Student: What is the target, and where does the binder sit?

Tutor: It is a Desulfobacter protein containing a group II intron maturase-specific domain. The binder, a nanobody, covers a helical face and neighbouring loops rich in aromatic and polar side chains.

Student: The target sequence is: MRRSPRSGKWYPHTEPSKRSVERIKATVKRLTHRRRTPISVPNLIDEINYAIQGWSAYFHYKHSTKVLARVKWFTEERVRKHLCVRHKVRTRTNGYKRFSTDFLYNKLYLYRIPTYAKWKRA

The starting nanobody, numbered sequentially rather than by an antibody scheme, is: EVQLVESGGGLVQAGGSLRLSCVASGITLSGRHLAWYRQPPGNERDWVATIYKGKTNYADSVKGRFTVSRDNAKNTLYLQMNSLEPEDTATYYCWDNHDEIWGQGTLVTVSS

In silico complex, binder last:
């Protein structure tokens, strides 16, 4: 927790530690392990969503953009790989076609870790 | 078109309560990651609370005082704010993670 110089308030850390990043990546890797293919896709996505939302909630995107983007990409790749294994999609090209980034977010409702550019003044 | 409209802000004395509403149009809120954020004067926008299906999560600074909820029939997200403190003064925004849409915000001012 850091004290804000402008307001004097204590506030969540602006950047995740290396240890915190390794822990969330390990969690995502465990949840997407191929032995977990008996878990329904909706339930699998729910478990992942709870973990990554809980991890990312305290970080301000302006100070953590690269780290947040790295975890976001890692999560996408792990989910895609898991889906490919369970559906026997054997090539990388077909994996990206069938389980595109848009599919992960717009059909499966994977949580969008905030990184940059979607923040607007109200 | 997707719109989120917050209401319920205003001036309240310390120790008081307010309930904020966020009404959605163009989408159904059920099943979505929804959140409240707040922006204190002169500061950056900060996470307050998230609701996803049956699970809620809160920033430490509001835990036990604020409750996020959703009424699917009214397509509305709520934030019940109790035991308000001057430090809670901010513009409060609702956020839909799925479409990455902010509301316009509603101002809450807590006087001592």
């Amino acid at each position: 927790m850091r004290r804000s110089p402008r307001s004097g308030k204590w506030y969540p850390h602006t950047e995740p530690s290396k240890r915190s990043v390794e822990r969330i990546k390990a969690t995502v890797k465990r949840l997407t392990h191929r032995r977990r293919t008996p878990i329904s896709v909706p339930n699998l996505i729910d478990e992942i969503n709870y973990a990554i939302q809980g991890w990312s909630a305290y970080f301000h995107y302006k100070h953590s953009t690269k780290v947040l983007a790295r975890v976001k990409w890692f999560t996408e790749e792990r989910v895609r790989k898991h889906l490919c294994v369970r559906h026997k999609v054997r090539t990388r090209t077909n994996g990206y076609k069938r389980f595109s980034t848009d599919f992960l977010y717009n059909k499966l409702y994977l949580y969008r870790i905030p990184t940059y550019a979607k923040w607007k003044r109200a | 078109e997707v719109q989120l409209v917050e209401s319920g802000g205003g001036l309240v004395q310390a120790g008081g309560s307010l309930r904020l509403s966020c009404v959605a149009s163009g989408i159904t809120l059920s099943g979505r990651h929804l959140a409240w954020y707040r922006q204190p004067p002169g500061n950056e926008r900060d996470w307050v609370a998230t609701i996803y299906k049956g699970k809620t999560n809160y920033a430490d600074s509001v835990k036990g005082r604020f409750t996020v909820s959703r009424d699917n029939a009214k397509n509305t997200l709520y934030l019940q704010m109790n035991s308000l403190e001057p430090e809670d003064t901010a513009t409060y925004y609702c956020w839909d993670n799925h479409d990455e849409i902010w509301g316009q915000g509603t101002l809450v001012t807590v006087s001592s």

Tutor: Every structure and outcome here is computed, not measured in an assay. Mutations are always on the nanobody, and each variant is compared with the template, the best design so far.

Student: Would tyrosine 52 to methionine, with asparagine 97 to phenylalanine, change binding?

Tutor: Yes, predicted binding is far weaker. In the template, Tyr52 in CDR2 hydrogen-bonds to the target's Asp46 and Asn49, and Asn97 in CDR3 to the backbone of its Arg112. Neither replacement has a comparable polar group, and the variant finds no reliable placement.

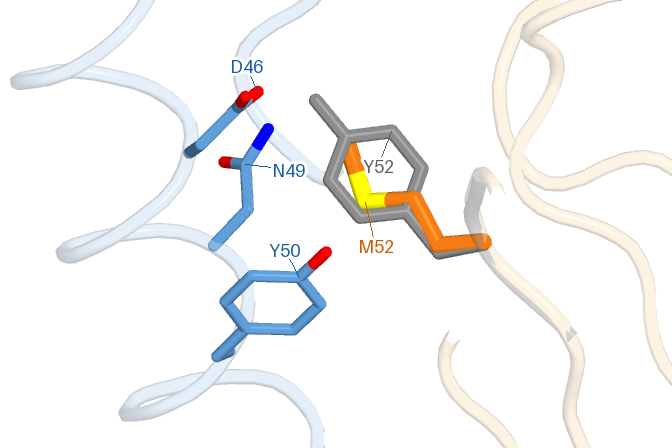
Tyrosine 52 to methionine, overlaid on the template's pose near Asp46, Asn49 and Tyr50, with the old side chain gray, the new orange and target residues blue. Here and below, any dashes link polar atoms that lie close in one sampled model; the discussion ignores those that don't recur across predictions.

Student: Does tyrosine 52 to serine, with glycine 54 to threonine, outperform the template?

Tutor: It does in the prediction, and becomes the template. Ser52 gives up the tyrosine's contacts, but Thr54 adds a hydrogen bond to the target's Asp46. The nanobody shifts, and its His33 reaches the backbone of target Tyr109. The smaller residue 52 may permit this reseating.

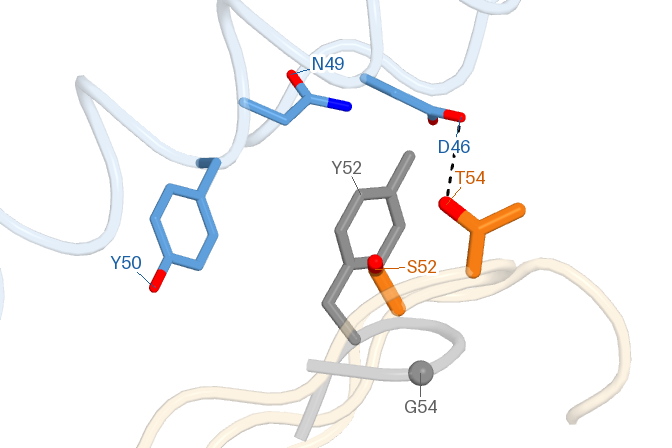
Tyrosine 52 to serine and glycine 54 to threonine, near target Asp46, Asn49 and Tyr50.

Student: Before I order glycine 31 to valine with asparagine 57 to arginine, does the pair hurt?

Tutor: No, it is predicted to be essentially neutral, so the template stays. Val31 in CDR1 rests against target Tyr109, and Arg57 keeps the asparagine's contacts with target Tyr50 and Gln53 while adding others. Losing Thr54's hydrogen bond may offset these gains.

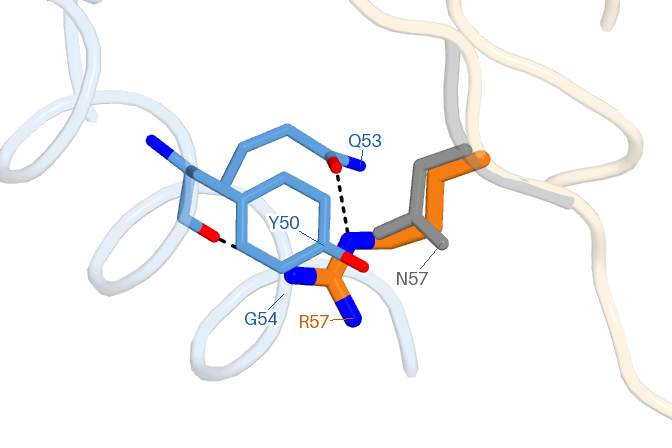
Asparagine 57 to arginine, near target Tyr50, Gln53 and Gly54.

Student: Does binding rise after threonine 54 to methionine and asparagine 97 to phenylalanine?

Tutor: No, predicted binding falls steeply, with no dependable pose. Both side chains lose their hydrogen-bonding groups. Phe97 has now accompanied this result twice, suggesting that a bulky ring fits poorly beside the target's Tyr111 and Arg112.

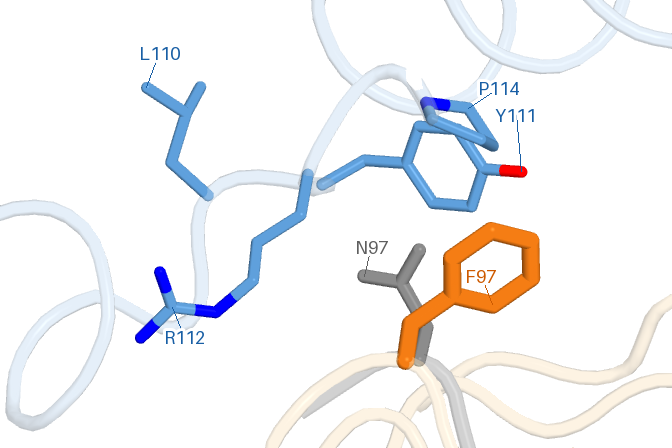
Asparagine 97 to phenylalanine, overlaid on the template's pose near target Tyr111 and Arg112.

Student: Does asparagine 97 to serine, with histidine 98 to threonine, enhance binding?

Tutor: No, it greatly reduces modelled binding, and the pose is again uncertain. The template's His98 lies against target Asn106 and Tyr109, while Asn97 bonds to the target backbone. Shorter side chains may be polar enough yet lack the reach.

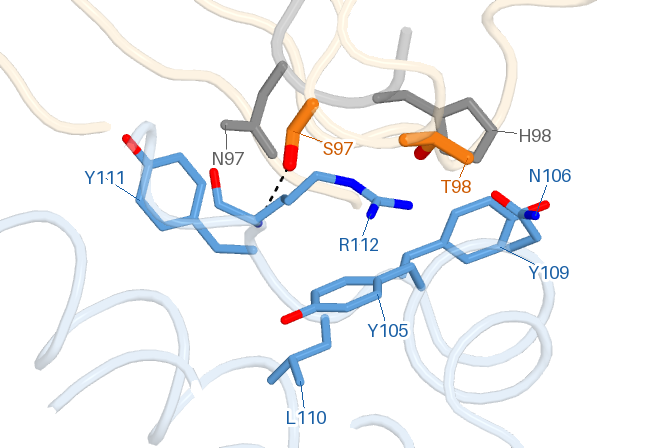
Asparagine 97 to serine and histidine 98 to threonine, near target Asn106, Tyr109, Tyr111 and Arg112.

Student: Would threonine 50 to isoleucine, with threonine 54 to serine, make a difference?

Tutor: Yes, predicted binding weakens. Ile50 touches the target's Gln53 and Tyr111 but cannot keep threonine's hydrogen bond to Gln53. Ser54 lets go of target Asp46, and the pose moves. The added nonpolar contact apparently does not compensate.

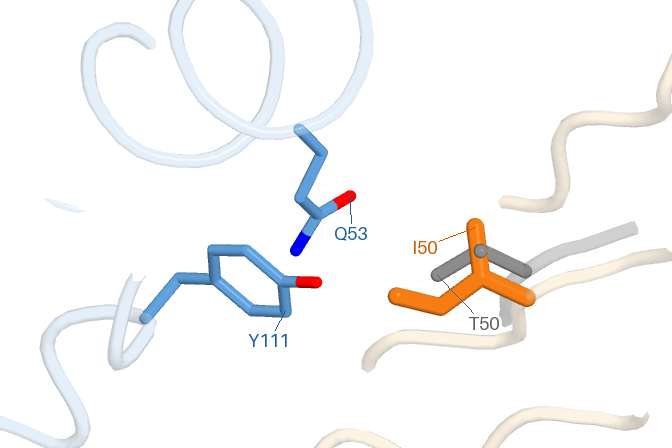
Threonine 50 to isoleucine, near target Gln53 and Tyr111.

Student: Is it correct that threonine 50 to asparagine, with alanine 59 to phenylalanine, beats the template?

Tutor: No, it is predicted to underperform badly. Asn50, though polar, also misses the hydrogen bond to target Gln53. Phe59 presses against the target's Tyr58, but the nanobody's Asp60 loses its backbone bond to that residue. Either mutation could be responsible.

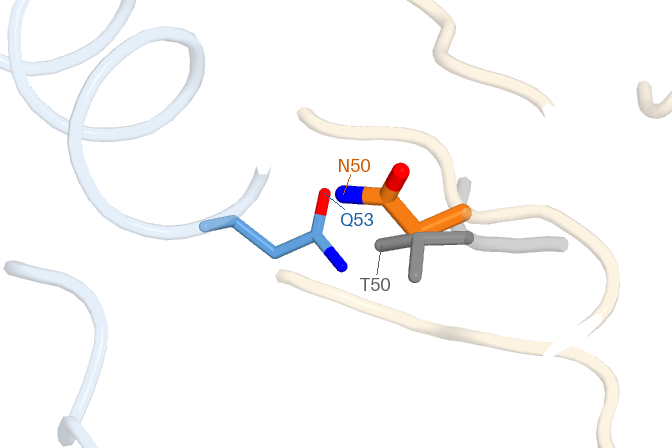
Threonine 50 to asparagine, near target Gln53.

Student: Is there any harm in threonine 54 to glycine with histidine 98 to tyrosine?

Tutor: Yes, computed binding suffers. Tyr98 reproduces the histidine's contacts, whereas Gly54 loses the bond to target Asp46, and neighbouring Lys55 leaves target Tyr50. A looser CDR2 is plausible, though the tyrosine may contribute.

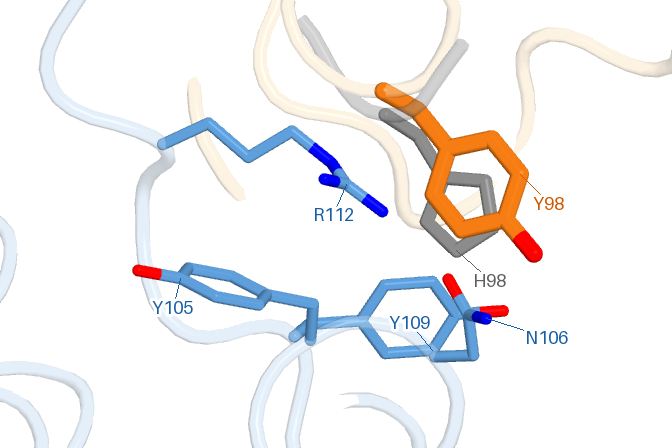
Histidine 98 to tyrosine, near target Asn106, Tyr109 and Arg112.

Student: Does binding go up with glycine 31 to arginine and arginine 32 to lysine?

Tutor: Yes, predicted binding rises, making this the template. Arg31 lies against target Tyr109, which glycine only grazed, while Lys32 stays peripheral. The nanobody's Lys53 regains a salt bridge to target Asp46 as Thr54's bond disappears. Val31 also reached Tyr109 without a net gain, so that contact may not be the whole explanation.

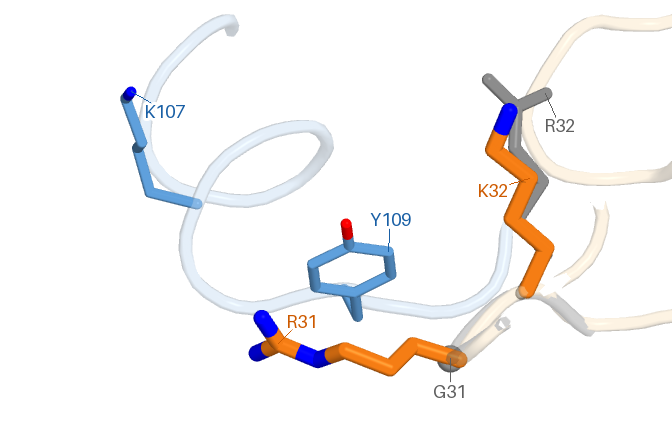
Glycine 31 to arginine and arginine 32 to lysine, near target Lys107 and Tyr109.

Student: Does asparagine 97 to glutamine, with glutamate 100 to tyrosine, strengthen binding?

Tutor: No, predicted binding drops sharply, and no convincing pose emerges. Tyrosine cannot replace Glu100's salt bridge to target Lys118, and glutamine's extra carbon may misplace the amide that bonded to the backbone of target Arg112.

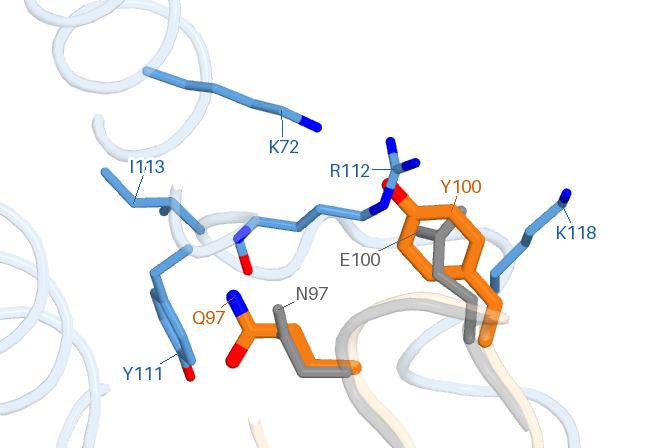
Asparagine 97 to glutamine and glutamate 100 to tyrosine, overlaid on the template's pose near target Tyr111, Arg112 and Lys118.

Student: Would asparagine 57 to serine, with tyrosine 58 to proline, bind any differently?

Tutor: Essentially no differently in the prediction, and the template is kept. Ser57 only brushes target Tyr50 and Gln53, and the nanobody's Tyr58 had little contact to lose. Asn57's hydrogen bond seems dispensable here.

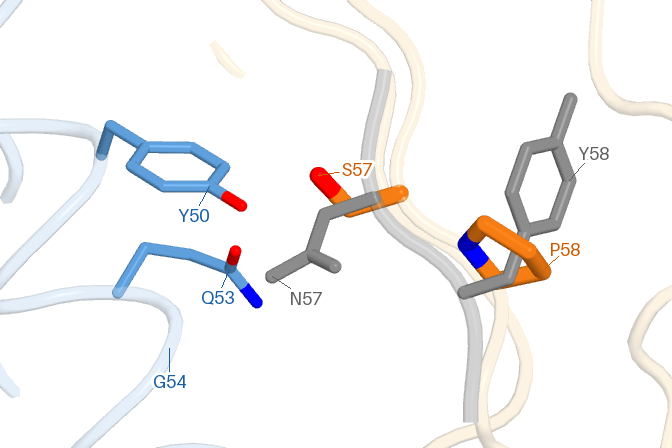
Asparagine 57 to serine and tyrosine 58 to proline, near target Tyr50, Gln53 and Gly54.

Student: Does lysine 55 to isoleucine, with asparagine 57 to aspartate, outdo the template?

Tutor: No, it is predicted to fall far short. Ile55 gains contact with target Tyr50 and Gln53, Asp57 disengages, and the pose shifts. Since Ser57 was tolerated with little contact, charge is a possible cause: both mutations make CDR2 more negative near the target's Asp46 and Glu47.

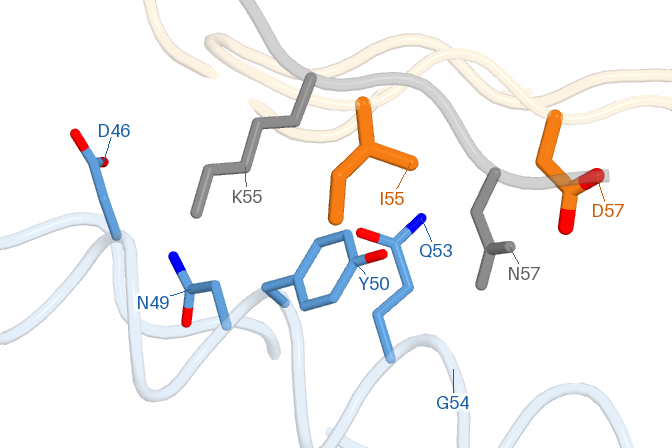
Lysine 55 to isoleucine and asparagine 57 to aspartate, near target Asp46, Tyr50 and Gln53.

Student: Would histidine 33 to proline, with tryptophan 95 to tyrosine, hurt binding?

Tutor: No, the pair is predicted to help and is carried forward. Pro33 keeps contact with target Tyr111 but loses histidine's hydrogen bonds, and Tyr95 largely withdraws from target Trp119. Meanwhile Ser52 gains bonds to target Asp46 and Asn49, and Lys32 meets target Tyr109. The smaller side chains may let nearby residues settle better.

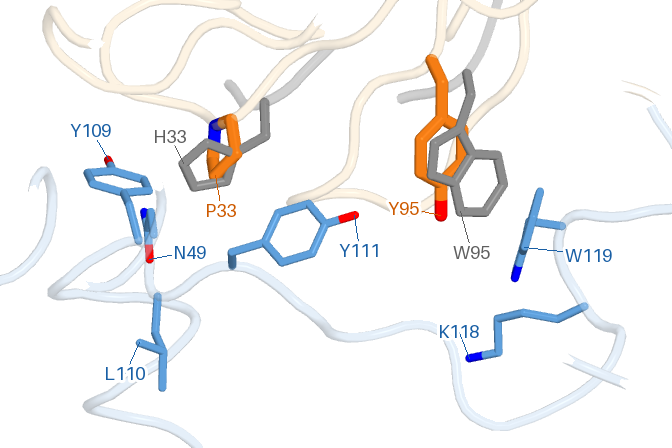
Histidine 33 to proline and tryptophan 95 to tyrosine, near target Asn49, Tyr111 and Trp119.

Student: Does binding increase after serine 52 to aspartate and alanine 59 to methionine?

Tutor: No, modelled binding falls. Asp52 keeps the bond to target Asn49 but puts a negative charge beside target Asp46, so repulsion is likely. Lys53 trades several contacts for a salt bridge, while Met59, like alanine, scarcely reaches the target.

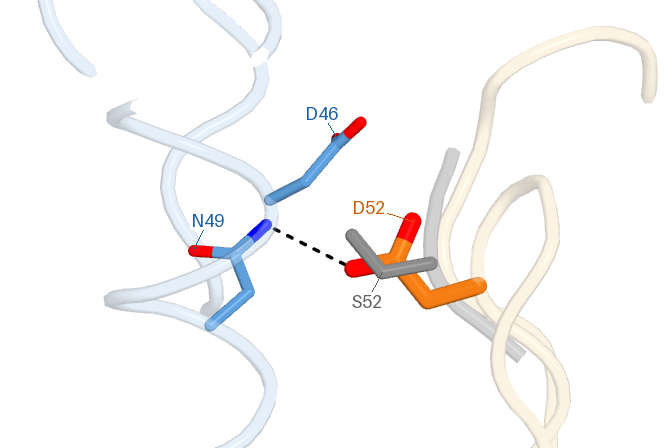
Serine 52 to aspartate, near target Asp46 and Asn49.

Student: Does lysine 55 to tryptophan, with glutamate 100 to histidine, improve binding?

Tutor: No, it reduces predicted binding greatly. Lys55 lay along the target's Asp46, Glu47 and Tyr50. Trp55 makes new contacts but leaves Glu47, and His100 loses the salt bridge to target Lys118. Removing complementary charge at both places probably outweighs the ring's contacts.

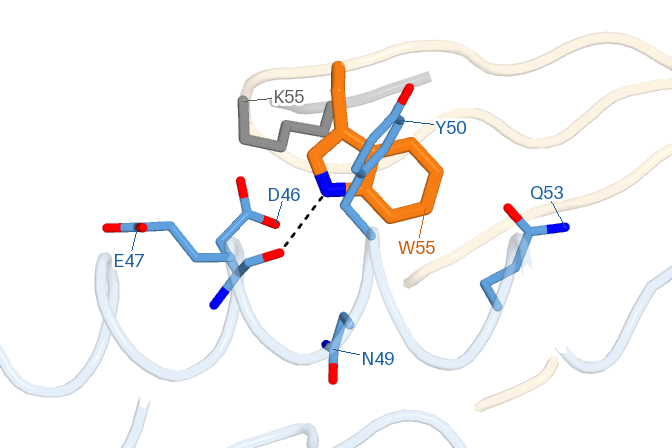
Lysine 55 to tryptophan, near target Asp46, Glu47, Tyr50 and Gln53.

Student: Would lysine 55 to arginine, with histidine 98 to phenylalanine, alter binding?

Tutor: Yes, predicted binding is much weaker. Phe98 keeps the histidine's contacts. Arg55 stays positive but loses contact with target Glu47 and the backbone bond to target Asp46, and the pose shifts. Shape may matter alongside charge, though neither mutation is isolated.

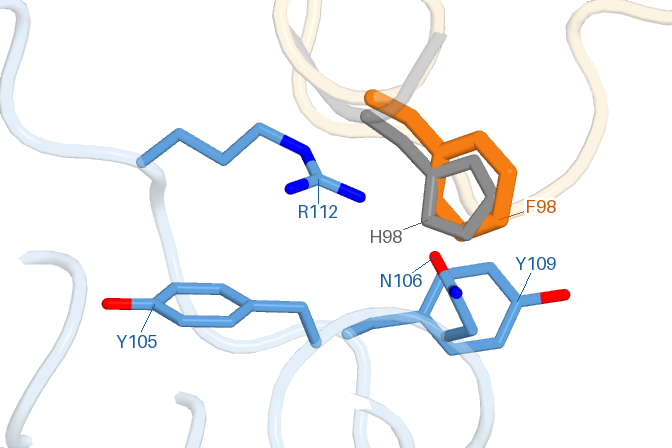
Histidine 98 to phenylalanine, near target Asn106, Tyr109 and Arg112.

Student: Which design is best overall?

Tutor: The one carrying Arg31, Lys32, Pro33, Ser52, Thr54 and Tyr95. It is predicted to bind far better than the start, with a confidently modelled interface.

Its sequence is: EVQLVESGGGLVQAGGSLRLSCVASGITLSRKPLAWYRQPPGNERDWVATISKTKTNYADSVKGRFTVSRDNAKNTLYLQMNSLEPEDTATYYCYDNHDEIWGQGTLVTVSS

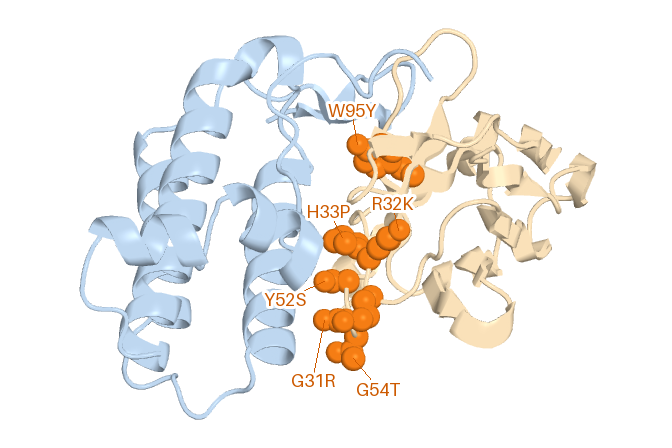
The final complex, target pale blue and nanobody pale orange, with side chains that differ from the start as orange spheres.

Student: What does this target want from a binder?

Tutor: Mutations came in pairs, so individual preferences are inferences. Against the target helix bearing Asp46, Asn49 and Gln53, the predictions favor small hydroxyl side chains, Thr50, Ser52 and Thr54, with Lys53 and Lys55 near the acidic residues.

At the target's Tyr109 to Lys118 stretch, they favor Asn97 for its backbone bond, His98 beside Tyr109 and Glu100 opposite Lys118. Arg31, Lys32 and compact Pro33 cover the target's Tyr109 and Tyr111, while framework Trp47, Tyr37 and Trp102 supply aromatic contact with its Tyr58 and Trp119.

The predictions disfavor added negative charge in CDR2 and replacing nanobody residues 50, 55, 98 or 100. Above all they favor keeping Asn97, since every variant changing it lacks a reliable pose.